# Editing a minibinder against mouse lithostathine-2

The surface of mouse lithostathine-2 that this binder covers consists of one face of a helix, the strands beside it and the surrounding loops. Aromatic and other nonpolar side chains fill the middle, and several acidic residues lie around the rim. The binder is a helical miniprotein of 68 residues. All structures and binding effects described here are computed, with nothing measured in an experiment.

Target sequence: QVAEEDFPLAEKDLPSAKINCPEGANAYGSYCYYLIEDRLTWGEADLFCQNMNAGHLVSILSQAESNFVASLVKESGTTASNVWTGLHDPKSNRRWHWSSGSLFLFKSWATGAPSTANRGYCVSLTSNTAYKKWKDENCEAQYSFVCKFRA

Starting binder: MFKKFFKYLLKQYKKIFKKYPKAKKSKKAKEYYEYLKKGDLDNPSKEEMKILAKIFKEYLKLKRKYEQ

Modelled complex:
Amino acid sequence: QVAEEDFPLAEKDLPSAKINCPEGANAYGSYCYYLIEDRLTWGEADLFCQNMNAGHLVSILSQAESNFVASLVKESGTTASNVWTGLHDPKSNRRWHWSSGSLFLFKSWATGAPSTANRGYCVSLTSNTAYKKWKDENCEAQYSFVCKFRA
Amino acid sequence: MFKKFFKYLLKQYKKIFKKYPKAKKSKKAKEYYEYLKKGDLDNPSKEEMKILAKIFKEYLKLKRKYEQ
């Protein structure tokens, strides 16, 4: 039970901003996530996502977000390819950056990643971990990908 | 959002065709260019998004072929 004497003209008369995602996208938090089944290289995929409301390849900033993205990919019924994230090593110095510019703190590397012997410079979600863990890979590999953007 | 994406691709196809007229001889490139000229989609369906992805991929092929 909430008192109704609170000021209907100011806050109650204004609708809340809505997070509207286009058909085919999934909402989580204040963002939309769209799985693109077509396979592109990492750079091509990020450029594609930039045309989705100034989005980028998905950044994954928490365990909860990781679980959501993994579920999104698994539930799509997409073939068992790896899926690009926005994580990359643009200077080849093992300093990882999200293409979105978000701070890199949360980590979910698969066993043996990042590789010391077979170094990759772009990062995918691996199908053999149900898309929960990350692997560094050749940026020229062509994978499906997830775009993350604001509505 | 998707209206801007269509406009971006239309602009890129126009730019390639103007700078490299031989690109107009590609049947697929011309077909997608004509689709973009007709399309003014504010809210594309899931199927139209698949077409958009194909048009984007073809644009990247054209760029690679002609902008070397």

At the start, the binder's fourth helix lays M49, A53 and F56 around the target's F48 and ends with a salt bridge from R64 to target E44. The binder's N-terminus and first helix cover the neighboring patch around target P22, N51 and M52. Every edit is made to the binder, and each candidate is built from and compared with the reference, the best design so far.

Candidate 1. The edits are F2→S, M49→Q, E58→Y and L60→I. In the reference, F2 rests on target P22 and M52, M49 spans target Y34, I36, F48 and M52, and L60 meets target E44, while E58 has no lasting contact. The candidate ranks far lower, and its position on the target is uncertain. Making two nonpolar contact residues polar is a plausible cause, though the four edits cannot be separated.

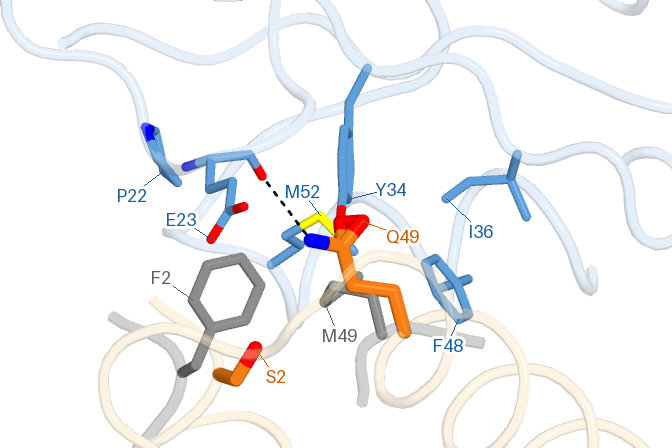
Binder edits M49→Q and F2→S near target P22, Y34, F48 and M52, with old side chains in gray, new ones in orange and target residues in blue. Here and below, any dashes link polar atoms that lie close in one sampled model; some don't hold up in repeat predictions, and the text doesn't count them.

Candidate 2. This one combines M1→H, M49→Y, L60→H and R64→Y. M1 touches target P22, M52, N53 and F149, M49 covers the nonpolar center, and L60 and R64 both engage target E44. Predicted binding is sharply reduced, with no reliable arrangement of the complex. Rigid rings may fit poorly where more flexible chains sat, and tyrosine cannot supply the charge for a salt bridge.

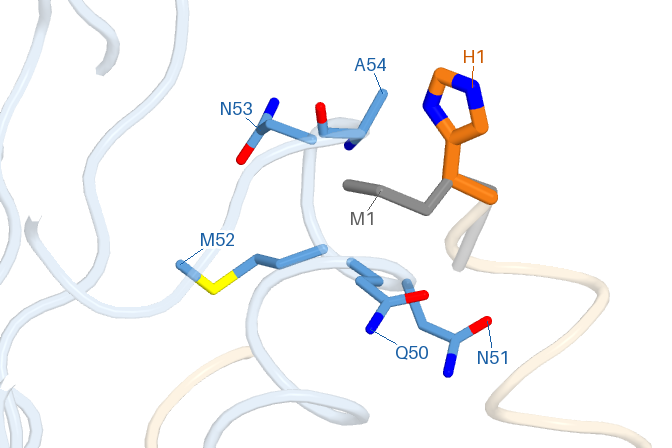
M1→H near target N51, M52 and N53, with the old binder overlaid on the new pose.

Candidate 3. Here K4→S, M49→K, A53→F and L60→I come together. K4 has no steady partner, M49 and A53 share target F48, A53 also touches target D38, and L60 lies against target E44. The combination is computed to be strongly unfavorable, and no dependable contacts emerge. Burying a lysine's charge in the nonpolar center could be costly, as could fitting a ring into an alanine's space.

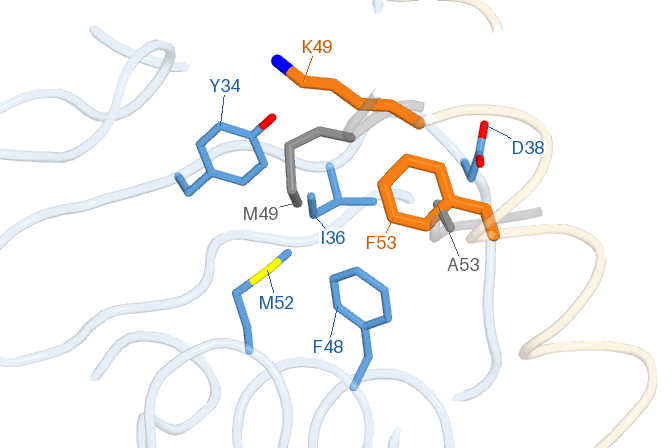
A53→F and M49→K beside target Y34, I36, D38, F48 and M52.

Candidate 4. The edits are F2→K, F6→L, D42→Y and I55→F. Of the original residues, only F2 holds a steady contact, with target P22 and M52. This candidate ranks far below the reference and cannot be placed with confidence. Suspicion falls on the loss of the F2 ring, although the other edits could disturb the binder's own fold.

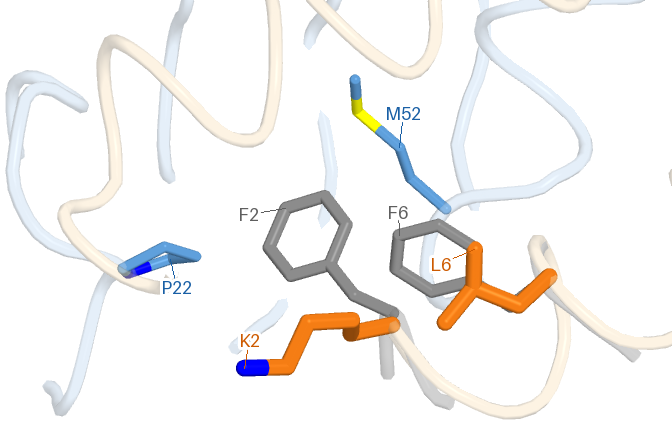
F2→K and F6→L with target P22 and M52.

Candidate 5. Three edits fall in the fourth helix: A53→F, K54→D and F56→T. A53 sits against target D38 and F48, K54 grazes that same aspartate, and F56 covers target L40, L47 and F48. Predicted binding is greatly reduced, and the docking is unresolved. Threonine probably cannot cover what the phenylalanine did, and a new aspartate near target D38 may add repulsion.

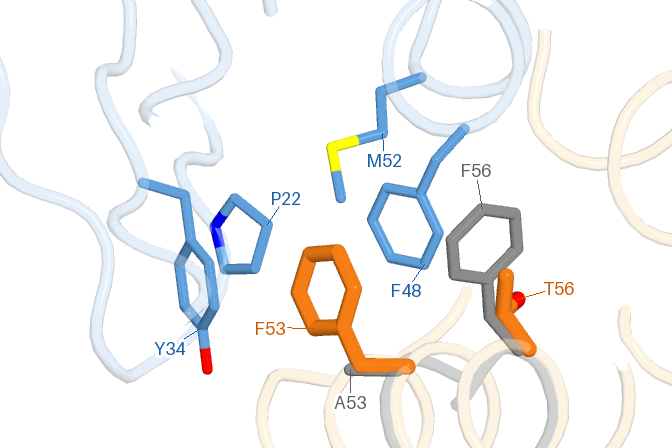
A53→F and F56→T with target P22, Y34, F48 and M52, the old binder superimposed on the new pose.

Candidate 6. The single edit M1→D replaces the methionine lying on target P22, M52, N53 and F149. Predicted binding is essentially unchanged. The aspartate only brushes target N51, and binder M49 loses target M52, but binder F2 picks up target F149 and binder K46 gains a backbone hydrogen bond to target Y34. These adjustments may offset the lost packing.

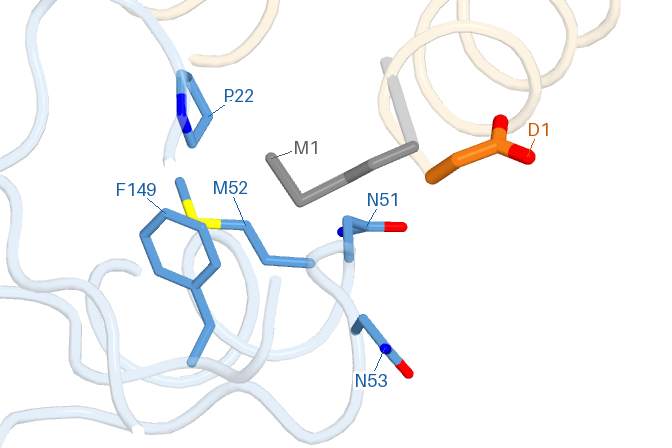
M1→D among target P22, N51, M52, N53 and F149.

Candidate 7. F2→K is joined by K46→G and A53→L. F2 contacts target P22 and M52, K46 skims target Y34, and A53 contacts target D38 and F48. The candidate ranks lower. L53 keeps the alanine's partners and adds target I36, but K2 finds no steady contact. Binder M1 gives up target P22 and F149, which binder M49 takes over while leaving target F48. The weakened N-terminal patch may outweigh anything the leucine adds.

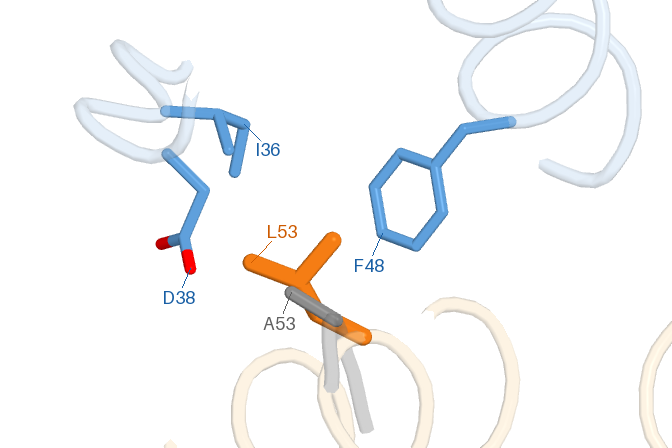
A53→L against target I36, D38 and F48.

Candidate 8. A53→H alone changes the small residue facing target D38 and F48. The edit is computed to be highly unfavorable, leaving no trustworthy pose. This time the effect belongs to one position, where a rigid, polar ring probably fits badly beside the target's phenylalanine.

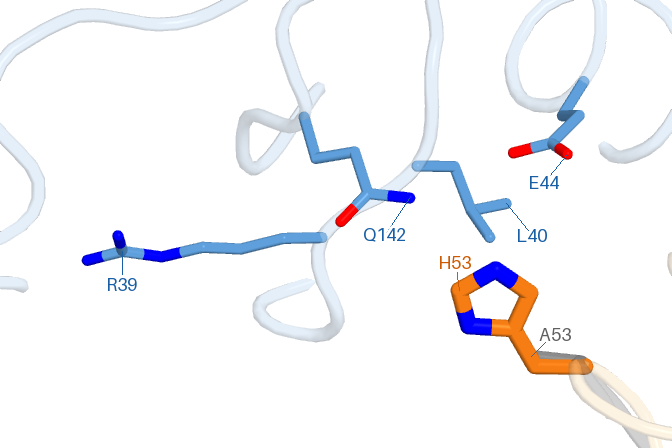
A53→H with target R39, L40, E44 and Q142, the old binder overlaid on the new pose.

Candidate 9. M1→V puts a shorter, branched side chain where methionine touches target P22, M52, N53 and F149. Predicted binding is improved, and this becomes the reference. Valine keeps all those partners except the proline. Binder L52 now reaches target F48, while binder M49 loses target F48 and M52. A compact nonpolar residue may sit comfortably here, but the exchange of contacts does not clearly explain the gain.

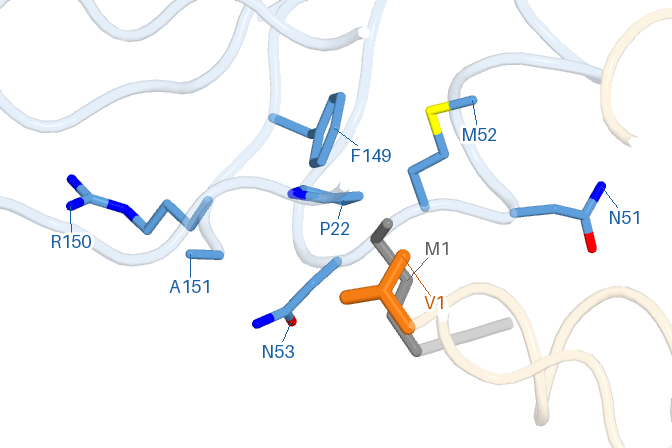
M1→V near target P22, M52, N53 and F149.

Candidate 10. The edits are F2→E, I16→L, N43→E and K54→E. F2 lies on target P22 and M52, I16 has no stable contact, N43 grazes target E23, and K54 now forms a salt bridge with target D38. The result ranks much lower, with no well-defined binding mode. New negative charges probably suit neither the nonpolar patch nor the acidic rim.

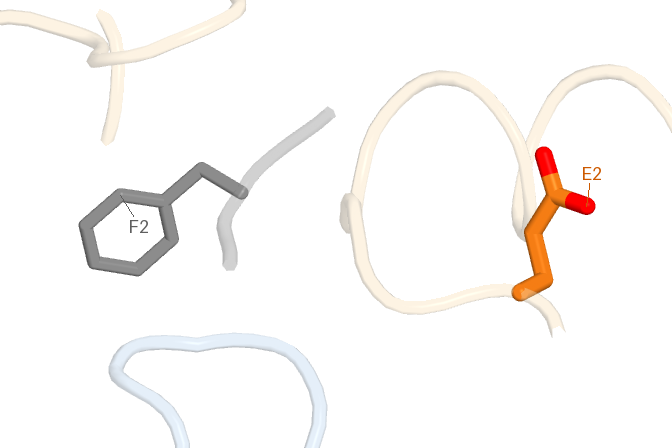
F2→E with the old binder laid over the new pose and no target residue near enough to draw.

Candidate 11. This candidate carries F5→H, S45→Y and A53→N. F5 leans on target F48 and N51, S45 lightly touches target E23, and A53 meets target D38 and F48. Predicted binding is heavily reduced, and the binder's placement is unreliable. Two neighbors of target F48 turn polar at once, which could undermine the packing around that ring.

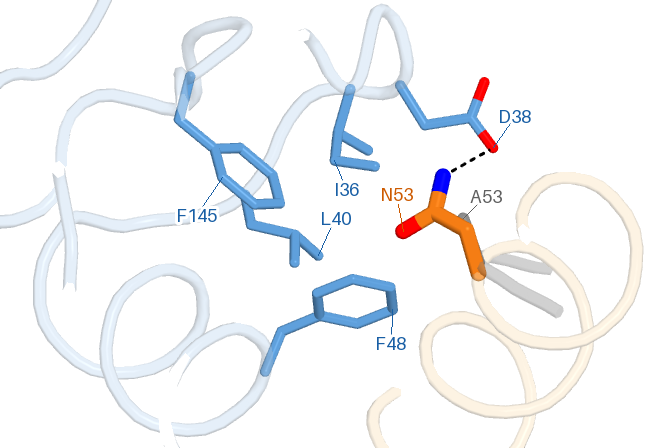
A53→N with target I36, D38, L40, F48 and F145.

Candidate 12. F2→K appears by itself, replacing the ring on target P22 and M52. It ranks far lower and yields no convincing complex. With valine at position 1, this one edit is enough to unsettle the model, suggesting that F2 is a nonpolar anchor. Candidate 7 keeps a pose with the same lysine, so the size of the penalty seems to depend on the surrounding sequence.

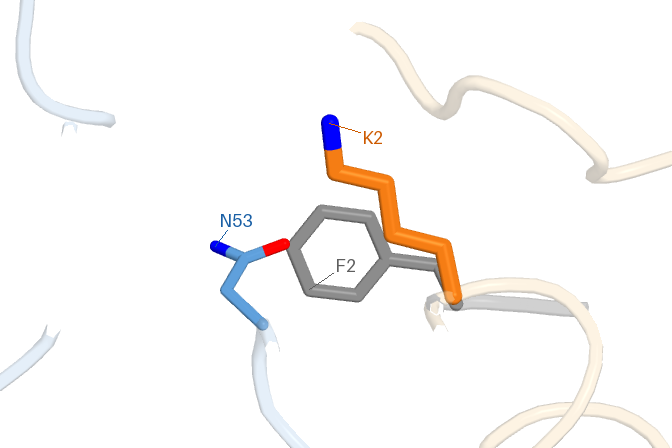
F2→K and target N53, with the old binder superimposed on the new pose.

Candidate 13. L60→I swaps the leucine against target E44 for its isomer. Predicted binding is reduced. Isoleucine still touches that glutamate, but binder K54 loses its salt bridge to target D38, and binder K57 loses its hydrogen bond to the backbone of target R39. Nonpolar contacts also reshuffle. Branching closer to the backbone may shift how the helix sits.

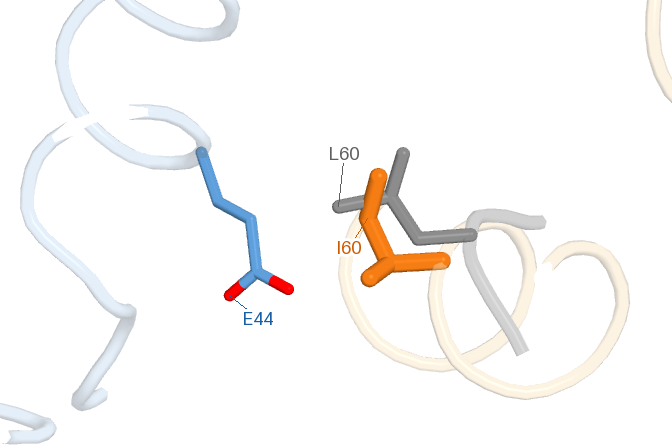
L60→I beside target E44.

Candidate 14. P44→W changes a binder loop residue that only just reaches target E23. The candidate ranks slightly lower. Tryptophan makes the same marginal contact, so its bulk appears to buy little. Elsewhere, binder F5 and M49 gain packing, while binder V1 and F2 both slip off target M52.

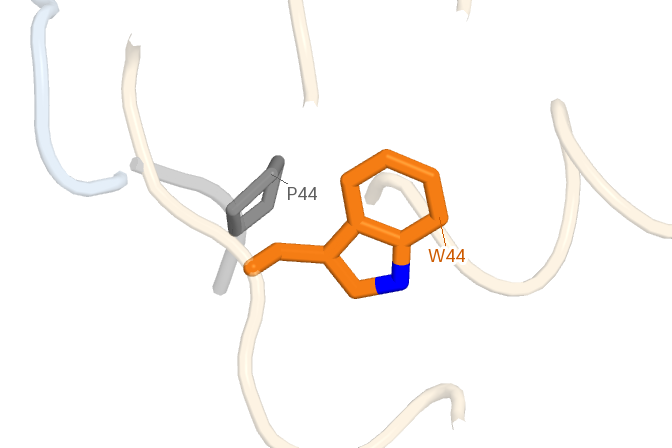
P44→W, with no target residue close enough to be shown.

Candidate 15. V1→M comes with Q12→R, K22→E and D40→N. V1 touches target M52, N53 and F149, and the other three have no steady partners. The set is computed to be unfavorable. Methionine regains target P22 and binder K50 pairs with target E37, but binder Y8 leaves target N51 and binder K54 loses its bridge to target D38. The other new residues stay out of contact. Undoing the valine edit may contribute, though it is not isolated here.

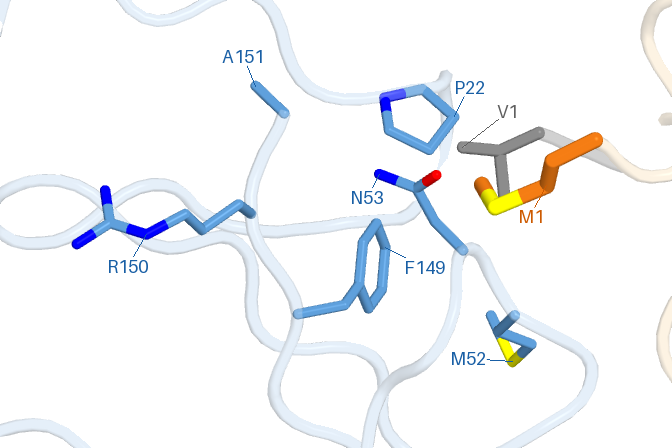
V1→M near target P22, M52, N53 and F149.

Candidate 16. V1→M is now combined with A53→M and I55→L. V1 rests on target M52, N53 and F149, A53 rests on target D38 and F48, and I55 makes no lasting contact. This candidate ranks higher, and all three edits pass into the reference. M53 keeps the alanine's partners, M1 touches only target P22, and L55 stays off the interface. Binder M49 gains target I36 and F48, although some contacts elsewhere are lost. A flexible methionine at 53 may fill space that histidine cannot fit, but the gain belongs to the group.

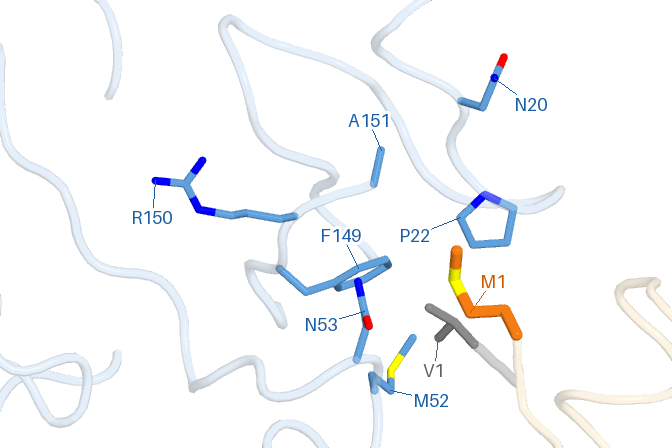
V1→M with target N20, P22, M52, N53 and F149.

Candidate 17. The edits are K11→E, P44→G, E58→Y and K63→R, all at positions without steady target contacts in the current reference. Predicted binding is improved, and all four are carried forward. G44 forms a backbone-to-backbone hydrogen bond with target E23, and binder K46 gains a backbone hydrogen bond to the same residue. R63 brushes target L47, while E11 and Y58 find no partner. Glycine has the backbone NH that proline lacks and may let the loop settle closer, though its share cannot be separated from the others.

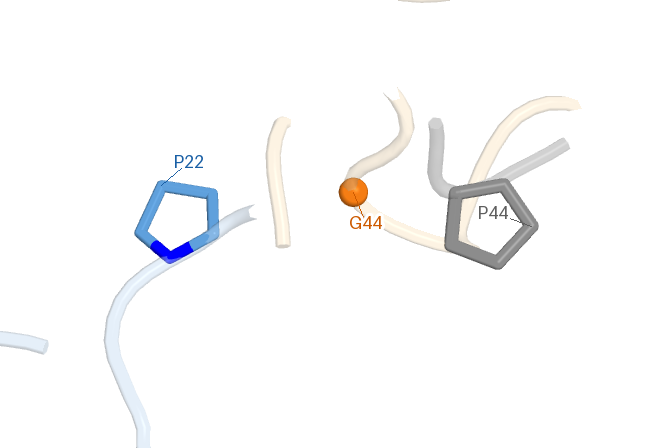
P44→G near target P22.

Candidate 18. This one combines F5→H, G44→V, K46→R and F56→V. F5 contacts target F48 and N51, G44 and K46 hydrogen-bond to target E23, and F56 covers target L40, L47 and F48. It ranks far lower, and the binder adopts a different pose. H5 lies on target I36 and F48 and hydrogen-bonds to target D38, V56 retains only target F48, and V44 and R46 lose steady contact. Replacing both phenylalanines while restricting the loop probably removes what held the earlier orientation.

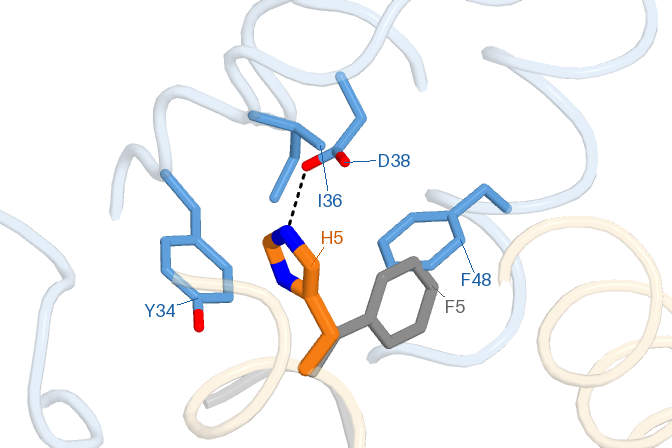
F5→H with target Y34, I36, D38 and F48, the old binder overlaid on the new pose.

The best design is candidate 17, which ranks far higher than the starting binder and has a confidently predicted interface. It carries K11→E, P44→G, A53→M, I55→L, E58→Y and K63→R, with position 1 back at its original methionine.

Final binder: MFKKFFKYLLEQYKKIFKKYPKAKKSKKAKEYYEYLKKGDLDNGSKEEMKILMKLFKYYLKLRRKYEQ

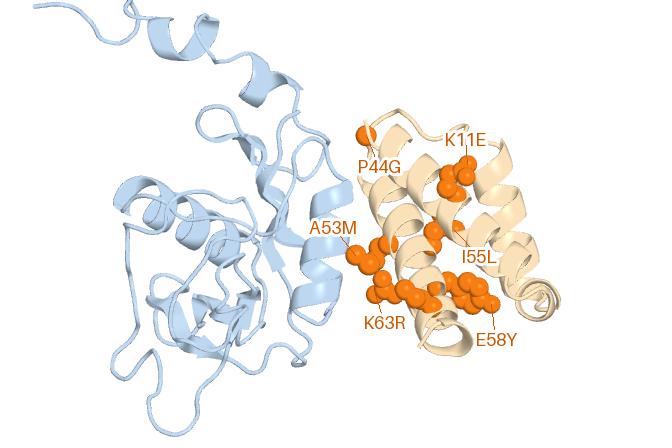
The whole final complex, with the target in pale blue, the binder in pale orange and side chains that differ from the start as orange spheres.

Against this target, the predictions favor a nonpolar cluster around its F48, supplied by binder F5, M49, M53 and F56, together with a phenylalanine at binder position 2 against target P22. Single edits support the importance of positions 2 and 53, while the case for 5, 49 and 56 rests on contacts and combined edits. Position 53 accommodates alanine or flexible methionine. Position 1 is more forgiving, accepting methionine, valine or even aspartate.

At the rim, the predictions favor positive side chains facing the target's acids, with binder K57 at target D38 and binder R64 at target E44. They prefer leucine to isoleucine at binder position 60, and the best design holds target E23 through backbone hydrogen bonds involving binder G44 and K46. The edits to avoid, by the same predictions, are a charge at position 2, histidine at 53 and, more tentatively, other rigid rings at 53, polar or smaller replacements in the central cluster, and new acids opposite the target's own.